# Designing a minibinder against a cupin domain protein

The target is an (S)-ureidoglycine aminohydrolase cupin domain-containing protein.

Target sequence: MGHSSEQPVKTRFAPGFCVGSRHNSAMNTHAPRLIKLTAQPTGTPDTDHPKPDRLVHGNPLRETWNRVDAALPAGRVYCGVWRCEPGRWRIAMGETERELFTVLLGRCRVHDALGGFEEVGPGEGLYIPPGFAGEFEVLEALTKTYMIAE

Starting binder sequence: NRNRHNGDNVSDEELAQILVRHVEGALAAGDSRAAQAALDFLEGVLEAAGPELVELFRETVEYLKEEIRKLREEEEAAQ

The predicted pose of the binder on its target:
Amino acid sequence: MGHSSEQPVKTRFAPGFCVGSRHNSAMNTHAPRLIKLTAQPTGTPDTDHPKPDRLVHGNPLRETWNRVDAALPAGRVYCGVWRCEPGRWRIAMGETERELFTVLLGRCRVHDALGGFEEVGPGEGLYIPPGFAGEFEVLEALTKTYMIAE
Amino acid sequence: NRNRHNGDNVSDEELAQILVRHVEGALAAGDSRAAQAALDFLEGVLEAAGPELVELFRETVEYLKEEIRKLREEEEAAQ
């Protein structure tokens, strides 16, 4: 079951008393909130592994703390923190999908399909453009922030 | 599916189609080594996906191999 946080409106409204009587402070998801992304995120992550037919080596556990899942006029945006064990697997971005990530801990390489790569360590970021195909390689247990728009 | 990072949301067929475009782009740029690298990547994807996808792309792969061969001959003749 997805946490579609871009549908923040949950239906605990009491008719006629919605705003004033409930004094909707901490439960009011309508007010915009700043969200800090940190190397030690709280809460239970979603976990997975790369699909077996995408694996090049390893079978790294991936942990995702997705903090933003919001509608845009022509797409969606996601933001969060991601952690991954060492490993390497094939990736591709859809034609309308892009990602910007920044490494907080660890080190990775993103290999293109043309024989090149970019290595990314703490304090560095990488933009992965629409239509990119390549491999994601984690060299040292990685913690990154990300923003994905599609 | 809500997990939209790590490039996992693209089907194997779509990934193969993207890689065909990478080979074609390298060919258009006159870069036979890049084209071969992208083709090798494509063939790895197809083999991992299975025989149905291999067959679906068989003619395309044969065509791309021939285009790379022609480009290499042009490059060798220019040396």

All structures and binding effects described here were predicted by computation; none was measured in a laboratory.

## The N-terminal loop and the start of helix 1

Round 1 changed the binder's loop, D to F at position 8 and N to L at position 9. D8 had formed a salt bridge with target R62 while lying near the like-charged target D48; N9 had no steady partner. The calculation strongly disfavored the pair. No reliable pose emerged, so the cause was uncertain, though two hydrophobic residues may have suited these charged surroundings poorly.

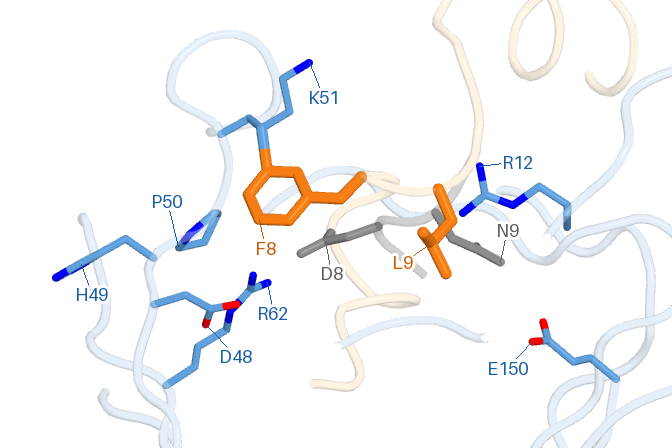
D to F at position 8 and N to L at position 9 near target D48, K51 and R62, with old side chains gray, new ones orange and target residues blue. These views use one predicted model apiece and draw its polar contacts as dashes; the description keeps to bonds found in a majority of the models.

Round 2 tried D to K at position 12, in helix 1, and V to Q at position 45, in helix 2. D12 had paired with target R54 beside D53, and V45 had grazed target R90. The modelled interface deteriorated. Q45 rested against R90, but K12 only brushed D53, so the lost salt bridge was a plausible cost.

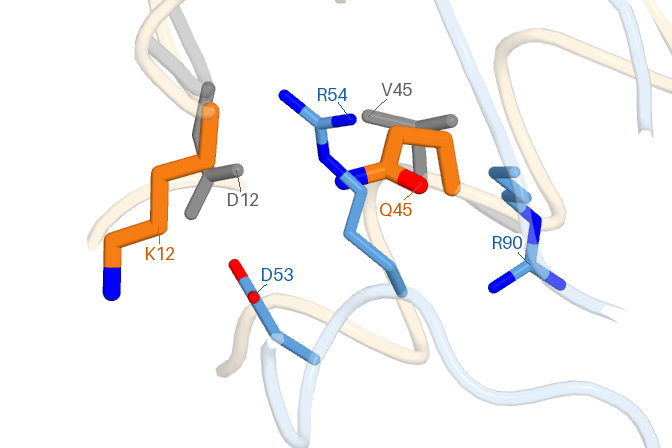
D to K at position 12 and V to Q at position 45, with target D53, R54 and R90.

Round 3 combined D to E at position 8, D to N at position 12 and A to N at position 37. The aspartates had paired with target R62 and R54, and A37, in helix 2, had touched target L114. The set was computed to be favorable and became the baseline. The longer E8 kept the R62 salt bridge, hydrogen-bonded to target K51 and lay against W89. N12 hydrogen-bonded to both D53 and R54, and N37 to the L114 backbone. Relief from nearby target acids probably helped, although no mutation could be credited alone.

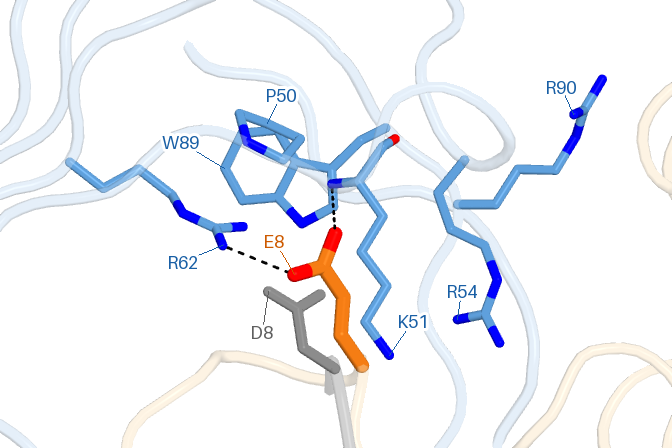
D to E at position 8, with target K51, R62 and W89.

Round 4 introduced S to Q at position 11, L to F at position 15 and A to V at position 38. S11 had skimmed target R54, L15 had leaned on it, and A38 had shared a backbone hydrogen bond with target A113. The calculation disfavored the combination. Q11 added little, and F15 spread across target R54, R90, I91, A92 and A133. V38 lost the backbone bond, perhaps because its branched side chain held helix 2 away.

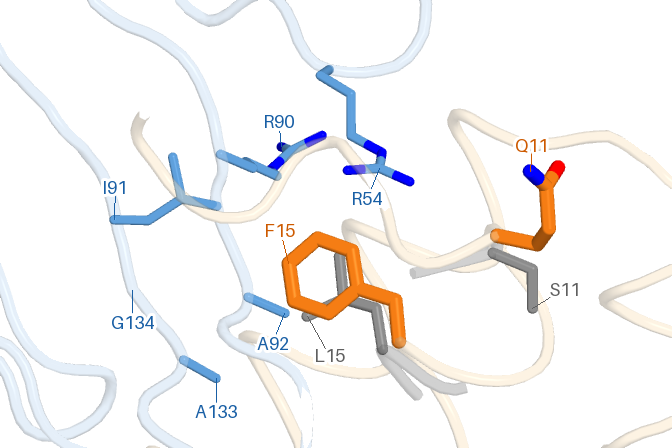
L to F at position 15 and S to Q at position 11, with target R54, R90, A92 and A133.

Round 5 made N to D at position 6 and L to I at position 15, where the baseline touched target F136 and R54, respectively. The modelled interface was essentially unchanged, and the baseline stayed. D6 made only glancing contacts and I15 shifted to target A92, suggesting some tolerance at both sites.

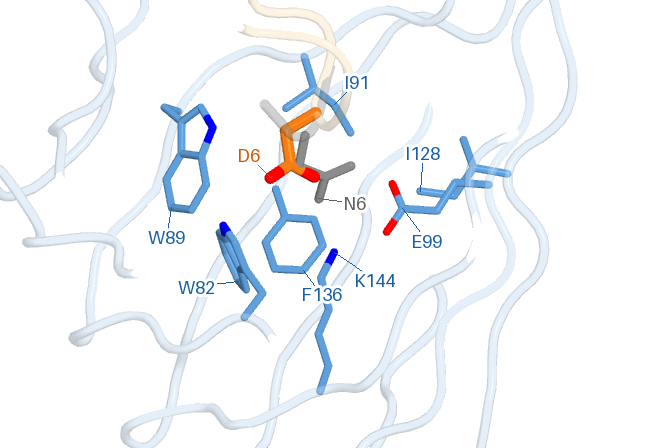
N to D at position 6, with target W82, W89 and F136.

Round 6 brought together E to M at position 8, F to Y at position 41 and G to L at position 44. E8 had engaged target K51, R62 and W89. In helix 2, F41 had covered target A113, G134 and E135, while G44 had scarcely reached R90. The result was computed to be highly unfavorable. Y41 added a hydrogen bond to E135 and L44 gained nothing, but M8 lost the glutamate's polar network, the likeliest source of harm.

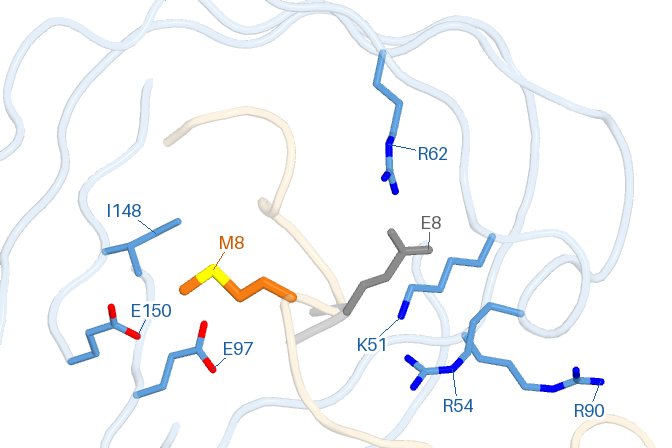
E to M at position 8, with target K51, R54, R62 and E97.

Round 7 tested S to A at position 11 and L to Q at position 15, both formerly beside target R54. The calculation showed no real preference, so neither was kept. A11 remained peripheral and Q15 settled against target A92, apparently an adequate substitute for leucine's contact.

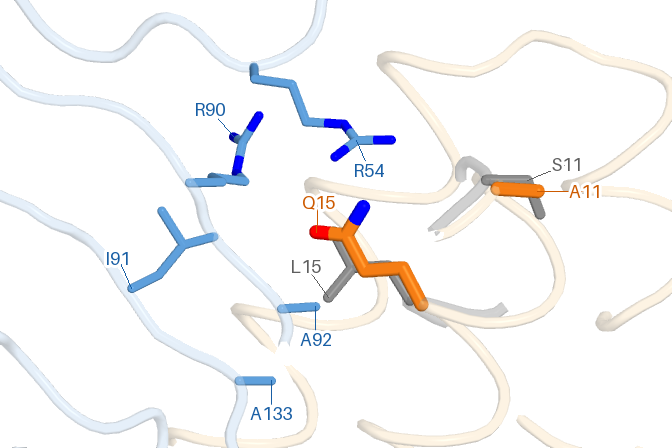
L to Q at position 15 and S to A at position 11, with target R54 and A92.

Round 8 changed N to D at position 12 and R to H at position 21, both in helix 1. N12 had bridged target D53 and R54, and R21 had paired with target E95. The modelled interface deteriorated. D12 regained its salt bridge to R54 but again faced the negative D53, while H21 found no steady partner. Either repulsion or the missing E95 bridge could have been responsible.

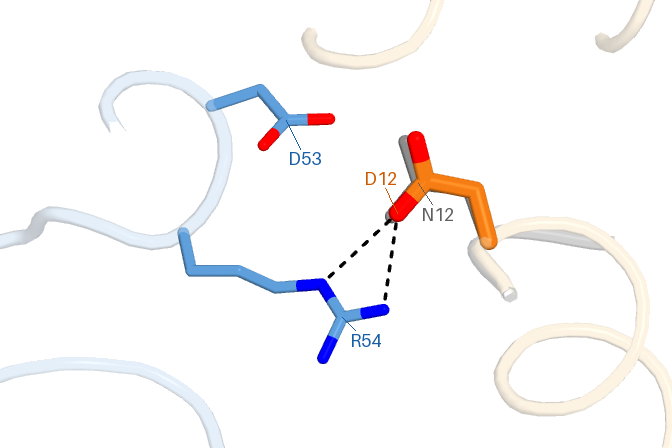
N to D at position 12, with target D53 and R54.

Round 9 made N to A at position 6 and N to D at position 9, replacing a contact with target F136 and a hydrogen bond to target E97. The pair was computed to be about neutral and was not retained. A6 nestled against target M93, E99 and I148, possibly offsetting the approach of D9 to the like-charged target E150.

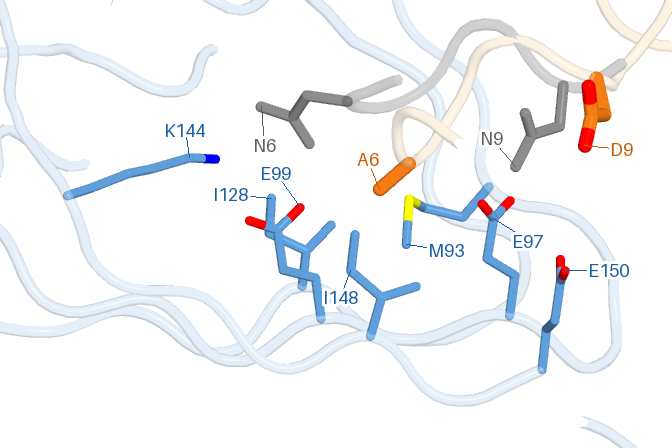
N to A at position 6 and N to D at position 9, with target M93, E97, I148 and E150.

## The loop tip and the face of helix 2

Round 10 introduced R to P at position 4 and A to K at position 34. R4, in the loop, had formed a salt bridge with target D46, and A34, in helix 2, had touched target L114. The calculation favored the pair, which became the baseline. P4 lay against target T64, N66, Y146 and I148, binder N3 took up a hydrogen bond to D46, and K34 stayed on L114. Proline's compact ring may have fitted these strands while stiffening the loop, though its effect was not isolated.

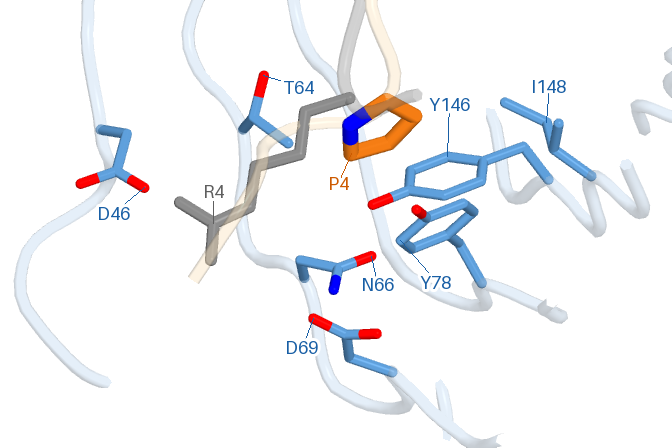
R to P at position 4, with target T64, N66, Y146 and I148.

Round 11 tried N to H at position 12 and K to Y at position 34, the residues facing target D53 and R54 and target L114, respectively. The calculation strongly disfavored them. Without a dependable pose, there were no new contacts to explain why.

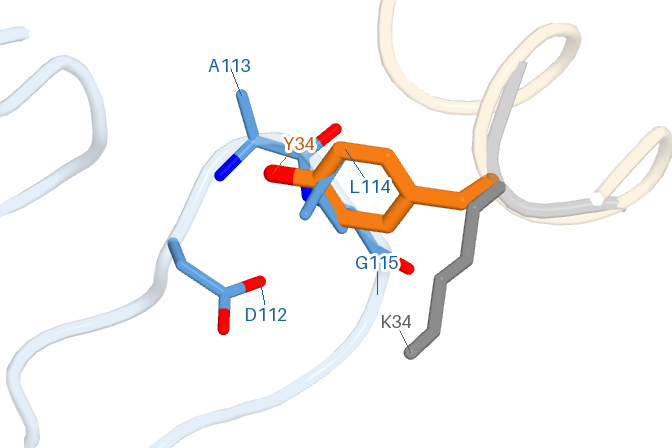
K to Y at position 34, laid onto the earlier design's pose, with target A113, L114 and G115.

Round 12 made H to R at position 22 and A to E at position 38. In this baseline, H22 of helix 1 had lightly touched target A113, G131 and A133, and A38 had bonded to the A113 backbone. The modelled interface deteriorated sharply. R22 gained no firm contact, E38 lost the backbone bond, and binder N37 lost its bond to target L114. Long charged side chains probably fitted poorly against these largely nonpolar loops.

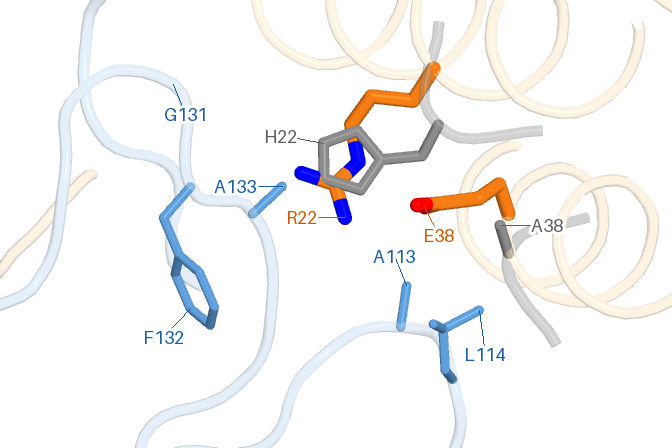
H to R at position 22 and A to E at position 38, with target A113, L114, G131 and A133.

Round 13 combined N to A at position 3, N to D at position 12 and A to S at position 38. The original residues had hydrogen-bonded to target D46, to D53 and R54, and to A113, respectively. The set was computed to be very unfavorable. S38 kept its backbone bond and added another hydrogen bond to A113, so suspicion fell more on A3, which released D46, and D12, which put negative charge beside D53.

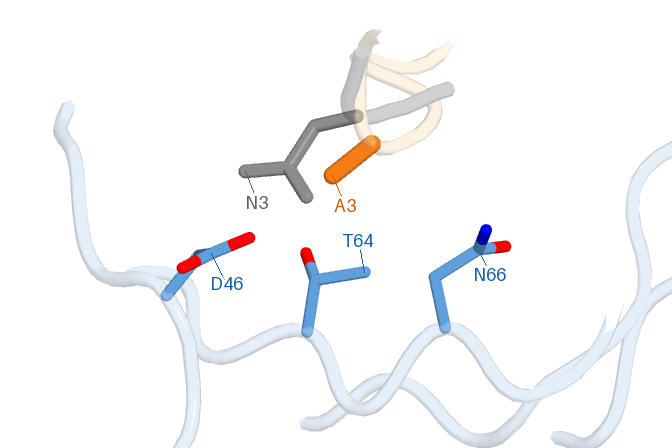
N to A at position 3, with target D46, T64 and N66.

## Where the loop and helix 1 meet the target

Round 14 changed N to D at position 6 and L to F at position 15. N6 had by now engaged target R62, W82 and W89, whereas L15 only skimmed the surface around target R54 and A92. The modelled interface improved, and both mutations were carried forward. D6 gave up those contacts and sat near the like-charged target D48, but F15 covered R54, R90, I91, A92 and A133. The broad ring was the likelier contributor, which suggested that its companions had caused the setback in round 4.

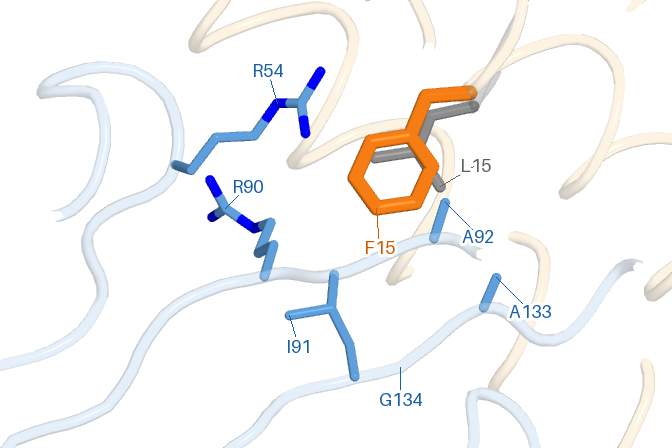
L to F at position 15, with target R54, R90, I91, A92 and A133.

Round 15 tested D to P at position 6, A to E at position 28 and D to N at position 40. D6 had been near target D48, and the two helical residues had lacked steady partners. The computed effect was negligible, leaving the baseline in place. P6 reached target M93, E99 and I148, perhaps balancing contacts lost elsewhere in the loop, while E28 and N40 remained uninvolved.

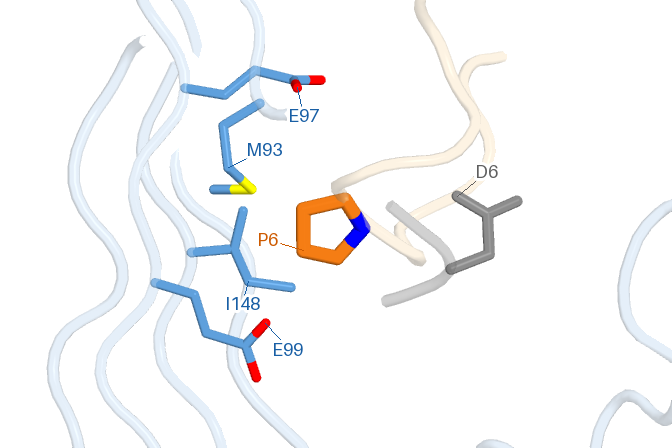
D to P at position 6, with the old binder laid onto the new pose, beside target M93, E99 and I148.

Round 16 introduced P to I at position 4, D to V at position 6 and H to Y at position 22. P4 had rested on target T64, N66, Y78 and Y146, D6 had neighbored D48, and H22 had bonded to the G131 backbone beside F132 and A133. The modelled interface held level, and the mutations were dropped. I4 retained only N66 and Y78, V6 reached M93, E99 and I148, and Y22 extended to A113 and L114 while bonding to the A133 backbone. Gains and losses may have cancelled.

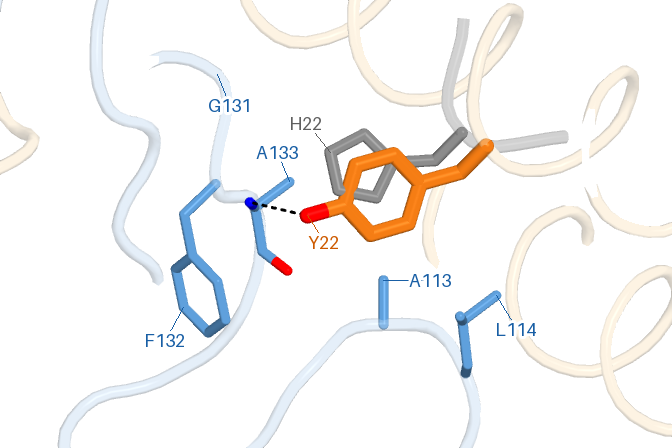
H to Y at position 22, with target A113, L114, F132 and A133.

Round 17 made D to N at position 6 and V to L at position 45. D6 had faced target D48, and V45 had grazed target R90. The pair was favored by the calculation and became the baseline. N6 again touched target R62 and hydrogen-bonded to W82 and W89, binder R2 gained backbone bonds to target N66 and D69, and L45 remained marginal. The neutral amide plausibly seated the loop better, although merely removing the charge had brought no net gain in rounds 15 and 16.

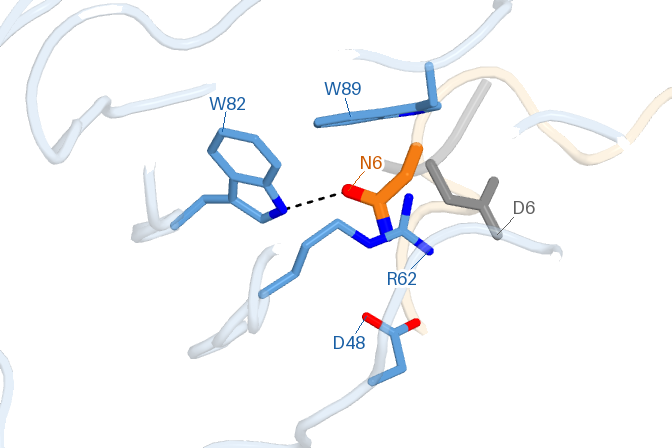
D to N at position 6, with target D48, R62, W82 and W89.

Round 18 combined E to W at position 8, I to K at position 18 and K to I at position 34. E8 had held target K51 and R62, I18 in helix 1 had brushed the loops around target A92 and F132, and K34 had touched target L114. The calculation strongly disfavored the set. W8 lodged among target W82, W89, I91 and F136, K18 paired with E95, and I34 kept L114. However, the glutamate's bonds vanished, as did hydrogen bonds from binder R2 and N3, suggesting that the new packing had displaced the loop.

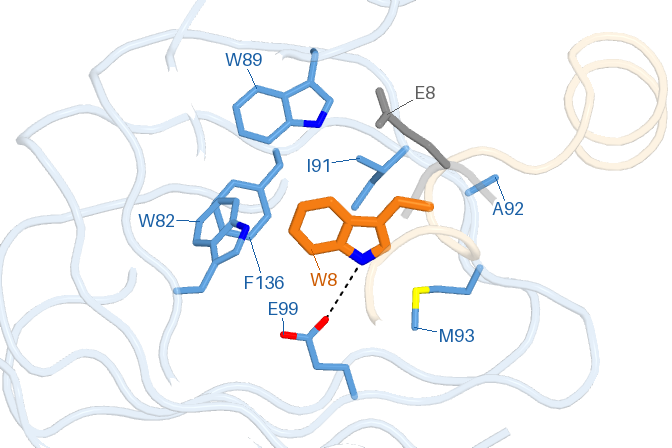
E to W at position 8, with target W82, W89, I91 and F136.

Round 19 tried E to G at position 8 and F to K at position 15, replacing the partner of target K51 and R62 and the ring between target R54 and A133. The modelled interface deteriorated greatly. G8 scarcely met the target, and K15 covered less surface while bringing positive charge close to R54. Both probably contributed.

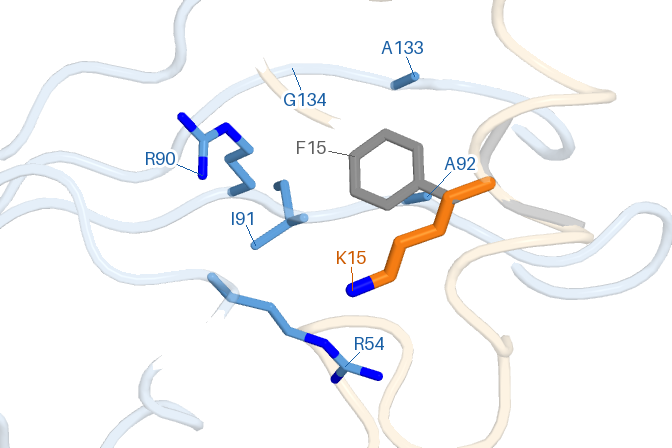
F to K at position 15, with target R54, R90, A92 and A133.

## The interface as a whole

The best design came from round 17 and was computed to be far more favorable than the start, with a confidently predicted interface. It carried P4, E8, N12, F15, K34, N37 and L45, with position 6 restored to asparagine.

Final binder sequence: NRNPHNGENVSNEEFAQILVRHVEGALAAGDSRKAQNALDFLEGLLEAAGPELVELFRETVEYLKEEIRKLREEEEAAQ

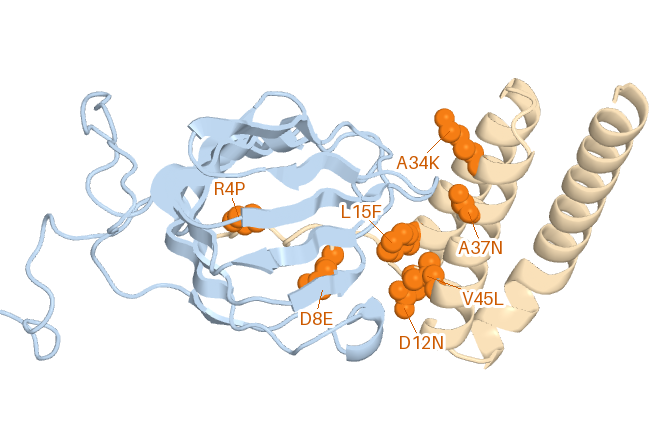
The final complex, with the target pale blue, the binder pale orange and side chains that differ from the start as orange spheres.

Because mutations came in groups, individual preferences remained inferences. In the binder's loop, the predictions favored glutamate at position 8, reaching target K51 and R62; every variant with a hydrophobic residue or glycine there fared far worse. They also favored N3 beside target D46, a compact P4 against the strands, and N6 beside W82 and W89, although position 6 tolerated several alternatives.

In helix 1, the predictions favored a neutral amide at position 12 between target D53 and R54, a broad aromatic ring at position 15, and R21 opposite target E95. Histidine or tyrosine suited position 22. In helix 2, they favored N37 bonding to the target L114 backbone, a small A38 close to target A113, and F41 over target G134 and E135. The calculations argued against charge at position 12, positive charge at positions 15 and 22, bulk at position 38, and extra packing gained at the expense of the loop's polar bonds.